# Redesigning a minibinder against a DUF2750 domain-containing protein

A tryptophan, set in a loop directly after a pair of aspartates, marked the site on the target, a DUF2750 domain-containing protein. All structures were generated by modelling, and all effects on binding were predicted from them rather than measured.

Target sequence: MELQAKEIEAMSKKGSKDRYIYCIKRIVDSEQAWVLDDDGFALCGQNGSDKEVIMLWSAREYAANCAFDDWKDYKPKALSLDYLMNEFLPDLSKEQILVGIFPVPTLCDTPVVDAKDLLRDLEHICSEYF

Starting minibinder: MEKLESGEADVGVSLTEDGGLYIAYLVKYEDGTYMLYQYYIPNPSEKIKEKAREFRAEHGIPNSELKNLRRVSAKDLNAFLDELEELLAQ

In silico complex, binder last:
């Protein structure tokens, strides 16, 4: 709680672009990302929307903090970085599903990107680590 | 509440089971990036609820949180948000 609360507090003082970059760097560094799952991933914009959005976090605890209200029955699920980049994001790009990055319950804005753009950003960060 | 400079957004408005008012909108910017904005008003006045119902009827928005977004112009969304902010200030 305290380390997570301090990180959330620091992130709430940053703009959405900084939160995006921080999150995807943490995903590369930890070699995993987190989604909410209940026999199917939590999505925004289902039923009549032009766009669907799936949410992605860098840590289990951040995803768990968002498992309330409509998502109360959802559980955090880890995706390996390899699976994320080679299977998950390419499939989302084919389905034209967008990715919301690091939603925080106390913040009103969440950056959302095309899956292909997220994949490109992850590839760039990976090239810098290796 | 965040206002749009121009264009359109995909908007949801819901009077929740707890009696609150939930507003969400997905905005696409000219540089190709998106933002999802979300706001919750926990005890809306009857005037606020009536405005929300009128807005939903005007734009064909069903009473759902993030599940049934509808395309709305920046002008109409901003006007709605401005009216809510005025009513909240009373």
């Amino acid at each position: 709680m305290e380390l997570q609360a301090k990180e959330i507090e620091a992130m709430s003082k940053k703009g959405s672009k900084d939160r995006y970059i921080y999150c995807i760097k943490r995903i590369v560094d930890s070699e995993q990302a987190w989604v909410l799952d209940d026999d199917g991933f939590a999505l925004c914009g289902q039923n009549g929307s032009d766009k669907e959005v799936i949410m992605l976090w860098s840590a289990r605890e951040y995803a768990a903090n968002c498992a309330f209200d409509d998502w109360k029955d959802y559980k955090p699920k880890a995706l390996s970085l390899d699976y994320l980049m080679n299977e998950f994001l390419p499939d989302l790009s084919k389905e034209q599903i967008l990715v919301g990055i690091f939603p925080v319950p106390t913040l009103c804005d969440t950056p959302v990107v095309d899956a292909k753009d997220l994949l490109r950003d992850l590839e760039h960060i990976c090239s810098e680590y290796f | 509440m965040e206002k749009l400079e121009s264009g359109e957004a995909d908007v949801g408005v819901s009077l929740t089971e707890d009696g609150g008012l939930y507003i969400a909108y997905l905005v696409k910017y000219e540089d190709g990036t998106y933002m999802l904005y979300q706001y919750y008003i926990p005890n809306p006045s009857e005037k606020i609820k009536e405005k929300a119902r009128e807005f939903r009827a005007e734009h064909g928005i069903p009473n759902s949180e993030l599940k049934n977004l509808r395309r709305v112009s920046a002008k109409d969304l901003n006007a709605f948000l401005d009216e809510l902010e005025e009513l909240l200030a009373q």

Each design introduced replacements into the template, the best version of the 90-residue binder so far.

## 1. E65Y and L66P

In a word, the predicted effect of E65Y with L66P was neutral. In the binder's loop, Tyr65 removed a negative charge near target Asp70 but hardly touched that residue. Pro66 preserved leucine's contacts with target Cys44 and Gly45 and added Trp71.

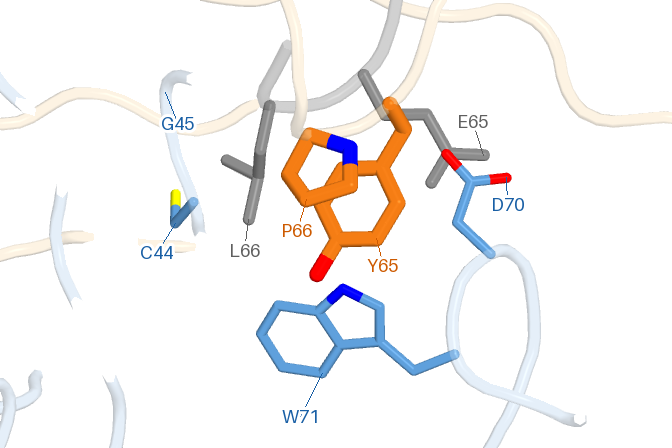
E65Y and L66P, with old side chains gray, new ones orange, and target Cys44, Gly45, Asp70 and Trp71 blue. Here and below, any dashes link polar atoms that lie close in one sampled model; the text goes by what most predictions agree on, which may be fewer bonds.

## 2. K67H

The binder carrying K67H matched the template in predicted binding. Where lysine had only grazed the target, His67 hydrogen-bonded to the backbone of target Leu43 and Gln46. These bonds may merely have repaid the cost of displacing water.

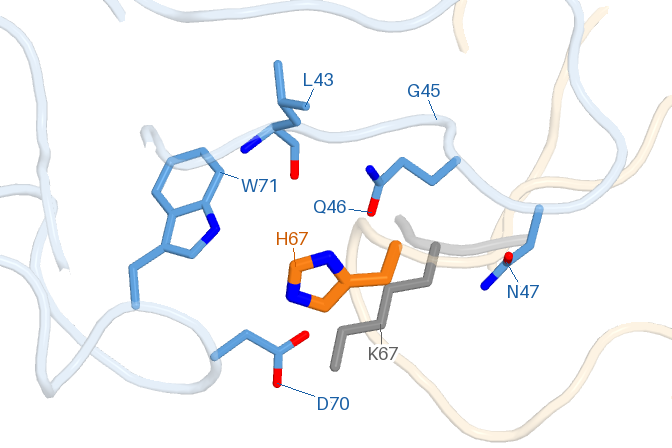
K67H beside target Leu43, Gly45 and Gln46.

## 3. K67H and R71Y

Together, K67H and R71Y were expected to leave the complex about as stable. His67 again bonded to the target backbone and also met Trp71. Binder position 71 exchanged its salt bridge with target Asp50 for hydrogen bonds, apparently an even trade.

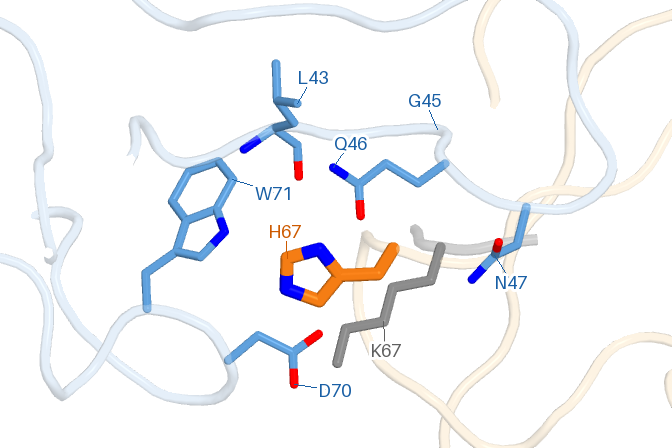
K67H beside target Leu43, Gln46 and Trp71.

## 4. L66Y

The prediction for L66Y was best summarized as neutral. Packing moved from target Cys44 to Trp71 while the backbone bond to Gly45 persisted, suggesting some freedom in this loop side chain.

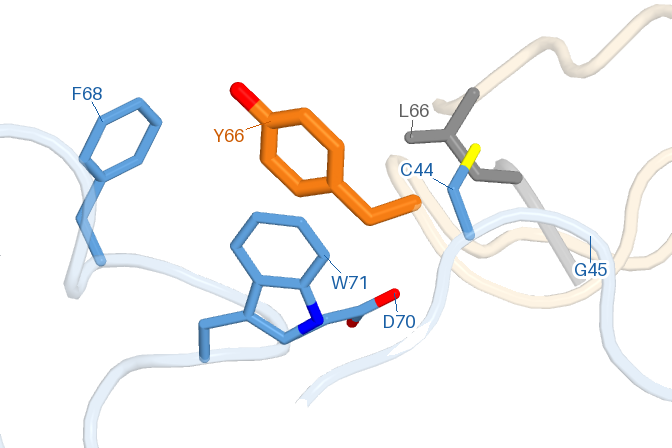
L66Y near target Cys44, Gly45 and Trp71.

## 5. L36S and E65A

With L36S and E65A, the binder underperformed the template in predicted binding. Ser36, in the third strand, kept the backbone bond to target Thr110, and Ala65 removed the charge near target Asp70. Although contacts appeared elsewhere, binder Tyr34 lost its backbone bond to target Val112. Strand pairing may have loosened, but neither replacement was tested alone.

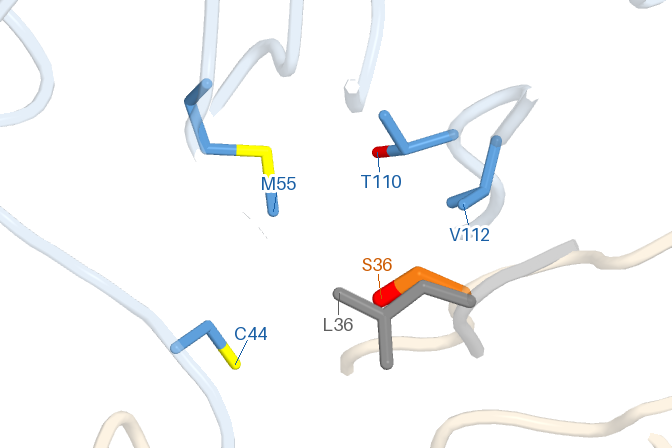
L36S among target Cys44, Met55, Thr110 and Val112.

## 6. M35Q and R71W

M35Q with R71W was expected to weaken the complex. Binder Met35 had rested against target Ser16, Asp109, Thr110 and Pro111, whereas glutamine hydrogen-bonded to Ser16 and packed only against Asp109. Binder Trp71 gave up arginine's salt bridge to target Asp50 and found no lasting partner. Either loss could have contributed.

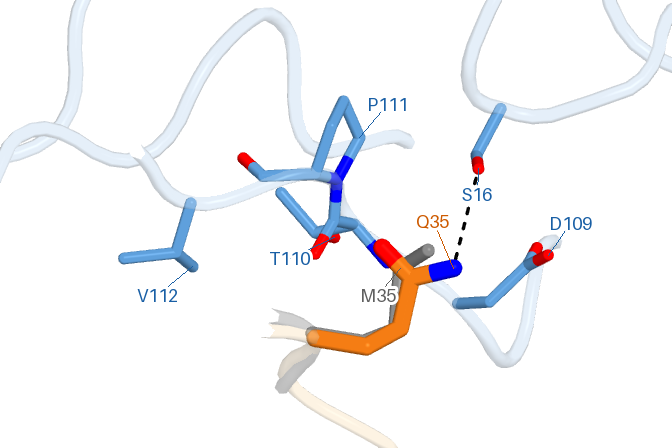
M35Q facing target Ser16, Asp109, Thr110 and Pro111.

## 7. L36E

The computed verdict on L36E was far worse. Leucine had made a backbone bond to target Thr110, but the glutamate variant could not be placed reliably, so its contacts were unknown. A charge was plausibly costly in these largely nonpolar surroundings.

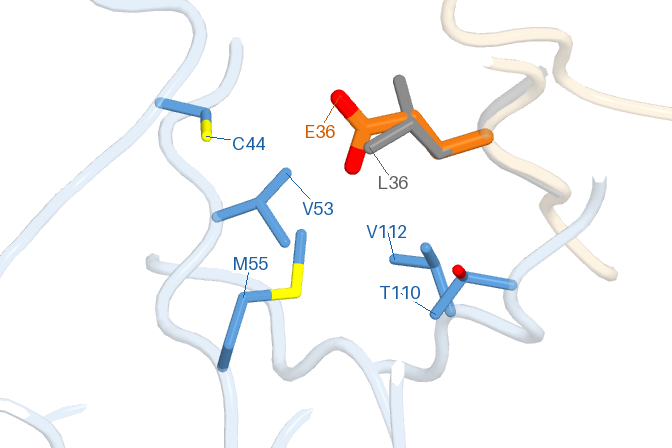
L36E with target Cys44, Val53, Met55, Thr110 and Val112.

## 8. T33M and Y37V

The design bearing T33M and Y37V fell below the template in modelled binding. In the third strand, Met33 reached target Val113 where threonine had lacked a stable partner, and Val37 met target Cys108 where tyrosine had covered Asp109. Losing the ring may have outweighed the gains, although the replacements were not separated.

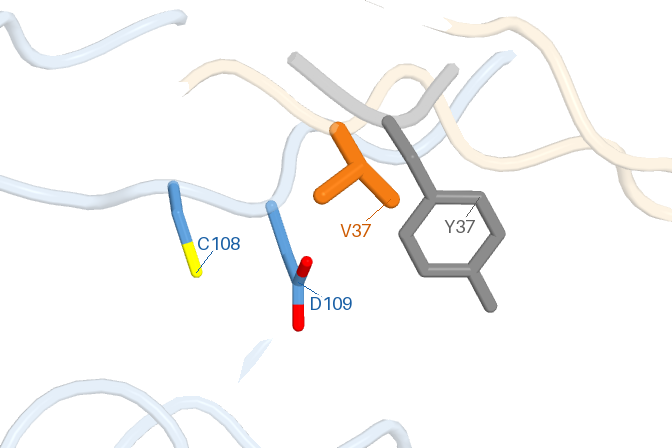
Y37V beside target Cys108 and Asp109.

## 9. L69M

L69M was expected to leave binding essentially unchanged. Leucine had lain against target Gly45, while methionine only brushed Asn47 and Ser49. The starting binder remained the template.

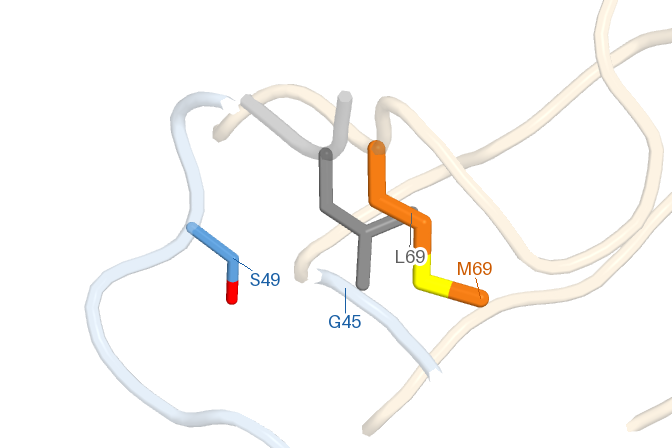
L69M near target Gly45 and Ser49.

## 10. E65Y

For E65Y alone, the prediction was, in a word, better. Glutamate had placed a like charge near target Asp70; tyrosine packed against target Phe68 and Asp69, and its backbone bonded to Asp70. This packing, absent alongside Pro66 in design 1, probably mattered in addition to charge removal. The design became the template.

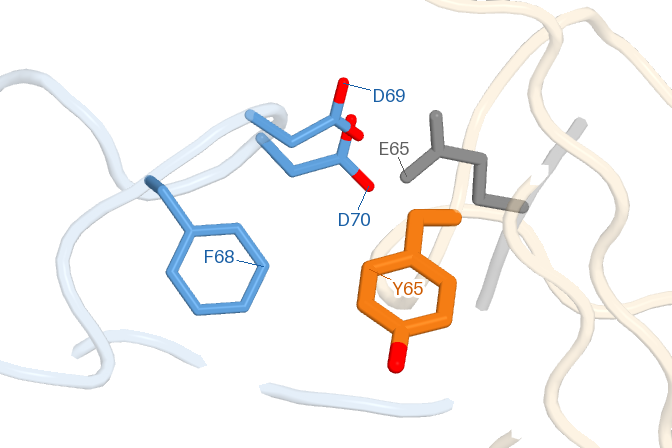
E65Y beside target Phe68, Asp69 and Asp70.

## 11. Y39F

Carrying Y39F, the binder equalled the new template in predicted affinity. Position 39 lost its contact with target Cys108, while binder Gln38 gained a hydrogen bond to target Thr110. The hydroxyl therefore seemed dispensable.

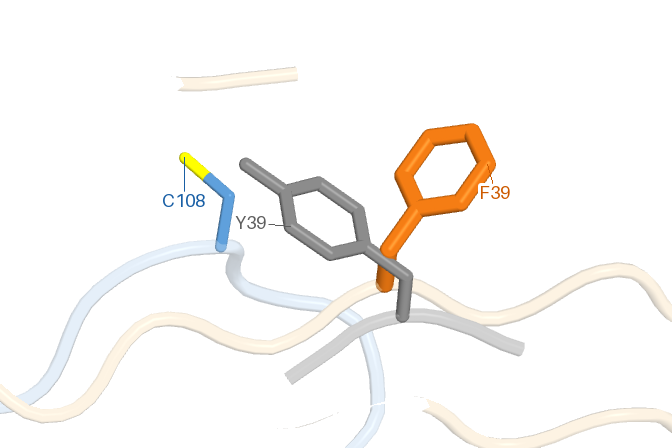
Y39F near target Cys108.

## 12. Q38N

Q38N was expected neither to strengthen nor to weaken the complex. The shorter amide retained the backbone bond to target Cys108, packed against that residue and bonded to the backbone of target Leu107. The added contacts brought no evident advantage.

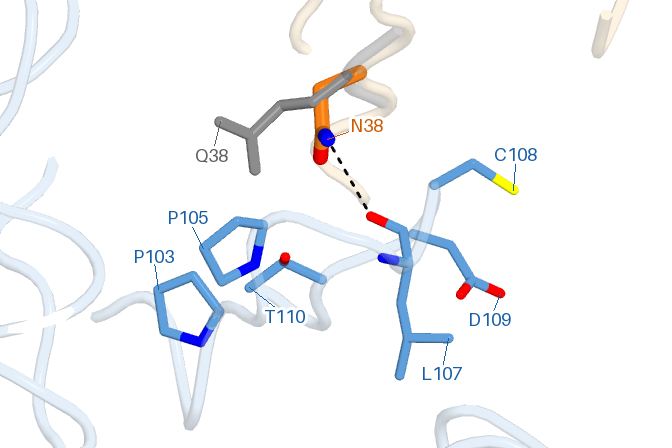
Q38N beside target Leu107, Cys108 and Thr110.

## 13. M35R

Put briefly, M35R was predicted to be worse. Arginine formed a salt bridge with target Asp109 and a hydrogen bond with Ser16, but lost methionine's packing against Pro111. Binder Lys67 and Asn68 also lost hydrogen bonds. Consistent with design 6, polar contacts seemed a poor substitute for nonpolar fit here.

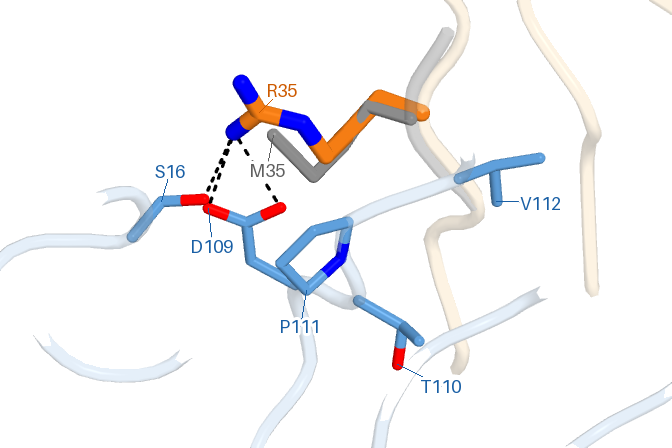
M35R facing target Ser16, Asp109 and Pro111.

## 14. D10L and L69M

The binder with D10L and L69M outperformed the template in predicted binding. In the first strand, Leu10 exchanged aspartate's contacts with target Ser49 for packing against Gly45, Gln46 and Lys51. Met69 added target Cys44 and shifted its backbone bond from Gln46 to Gly45, as neighbouring loop bonds rearranged. Binder Leu36 also reached Cys44. Since L69M had been neutral on the earlier template, the gain probably required Leu10, alone or in partnership. Both replacements were carried forward.

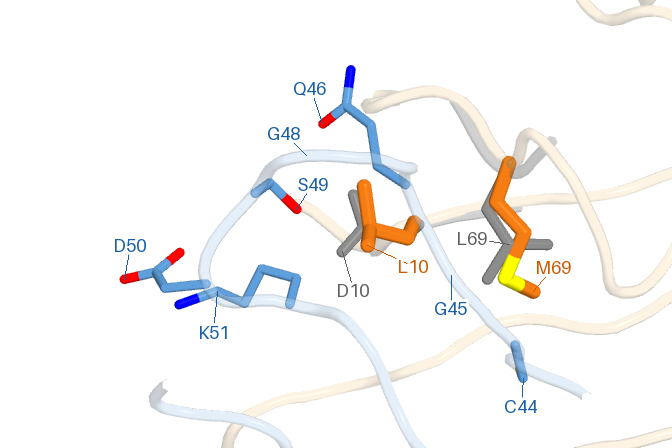
D10L and L69M around target Cys44, Gly45, Gln46, Ser49 and Lys51.

## 15. Y22R

Y22R was expected to strengthen the complex. In the second strand, tyrosine had packed against target Phe68 and Asp69; arginine kept the former and formed a salt bridge with the latter. Binder Glu17 also paired with target Lys72, and binder Thr16 met Asp69. A long, positive side chain apparently suited this acidic loop, and the design became the template.

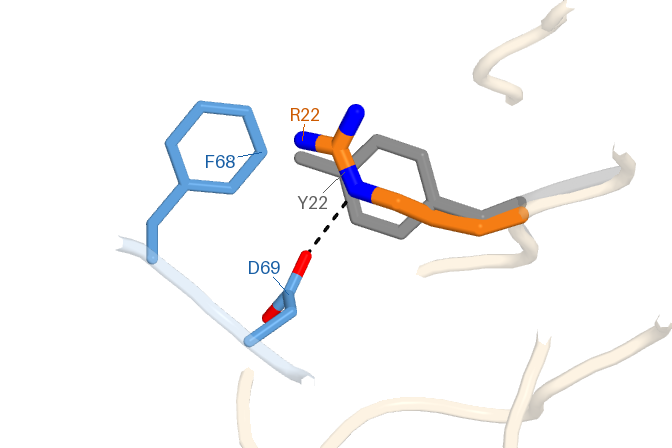
Y22R beside target Phe68 and Asp69.

## 16. M35Q and M69S

In short, M35Q with M69S was computed to be far worse. Gln35 offered only a hydrogen bond to target Ser16 in place of methionine's broad packing. Ser69 lost the packing against target Cys44 and Gly45, and the backbone bonds from binder positions 68 and 69 to Gly45 disappeared. Disturbing both regions at once may explain the large decline.

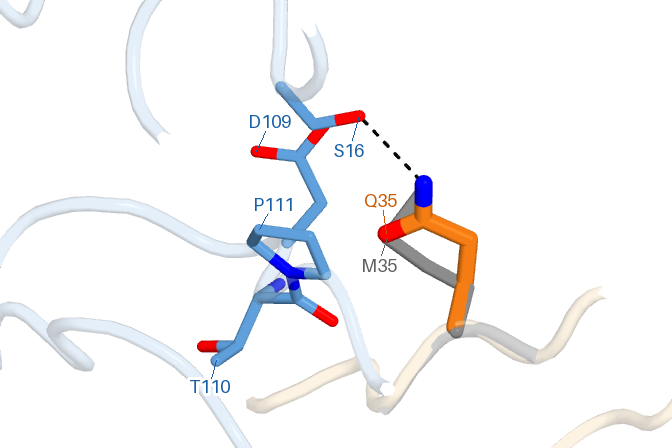
M35Q with target Ser16, Asp109, Thr110 and Pro111.

## 17. E17D

The E17D design was level with the template in modelled binding. The shorter loop side chain scarcely reached target Lys72, suggesting that glutamate's salt bridge had contributed little.

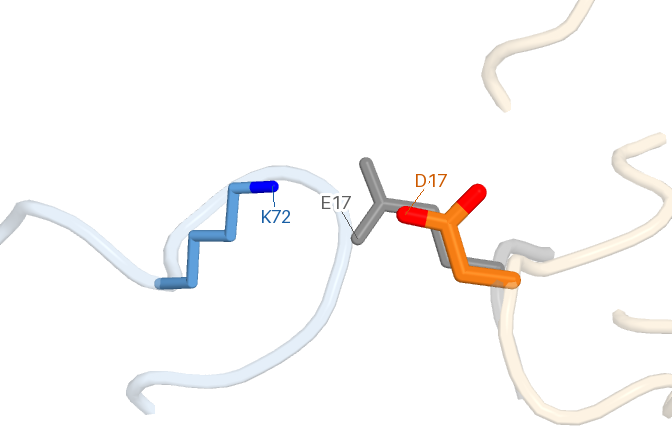
E17D near target Lys72.

## 18. T16Y and L36Q

T16Y with L36Q was expected to weaken the complex. Tyr16 retained threonine's contact with target Asp69 and added a hydrogen bond to Asp70. Gln36 kept the backbone bond to target Thr110, but both it and binder Met69 lost their packing against target Cys44. Although not isolated here, a polar residue at position 36 was the likelier cause, given designs 5 and 7.

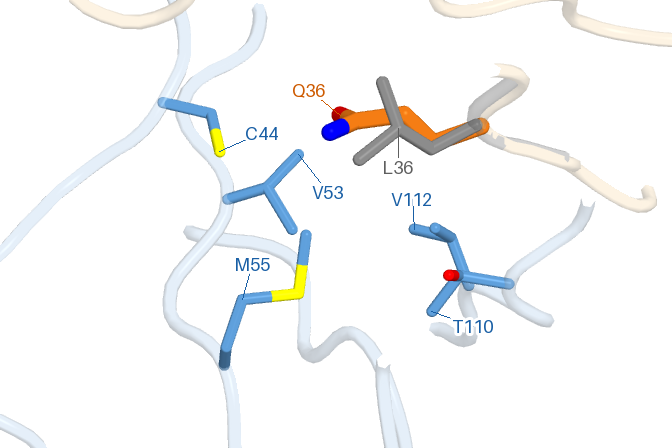
L36Q among target Cys44, Val53, Met55 and Thr110.

## The final design and the target's preferences

Design 15 was the best overall. It carried D10L, Y22R, E65Y and L69M and was predicted to bind far better than the starting binder, through a confidently modelled interface.

Final sequence: MEKLESGEALVGVSLTEDGGLRIAYLVKYEDGTYMLYQYYIPNPSEKIKEKAREFRAEHGIPNSYLKNMRRVSAKDLNAFLDELEELLAQ

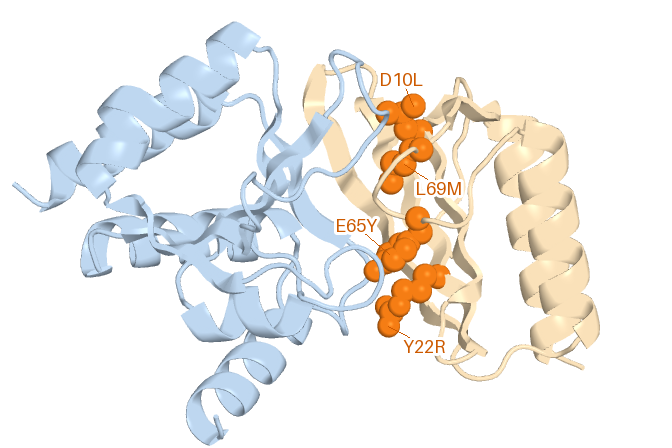
The final complex, with the target pale blue, the binder pale orange and the replaced side chains as orange spheres.

The predictions favored a binder strand whose backbone at positions 34, 36 and 38 paired with target Val112, Thr110 and Cys108. Along it, they preferred nonpolar Met35 and Leu36, and possibly an aromatic residue at 37. At the target's acidic loop, they favored binder Tyr65 over glutamate, and Arg22 opposite target Asp69. Around target Cys44 to Lys51, they favored the hydrophobic binder pair Leu10 and Met69, with the binder loop bonded to the backbone of target Gly45.

Binder positions 17, 38, 39, 66 and 67 tolerated the single replacements tried without predicted gain. The main thing to avoid was a polar or charged side chain at binder position 35 or 36: every design containing one was predicted to bind less well, even when it formed new hydrogen bonds or a salt bridge.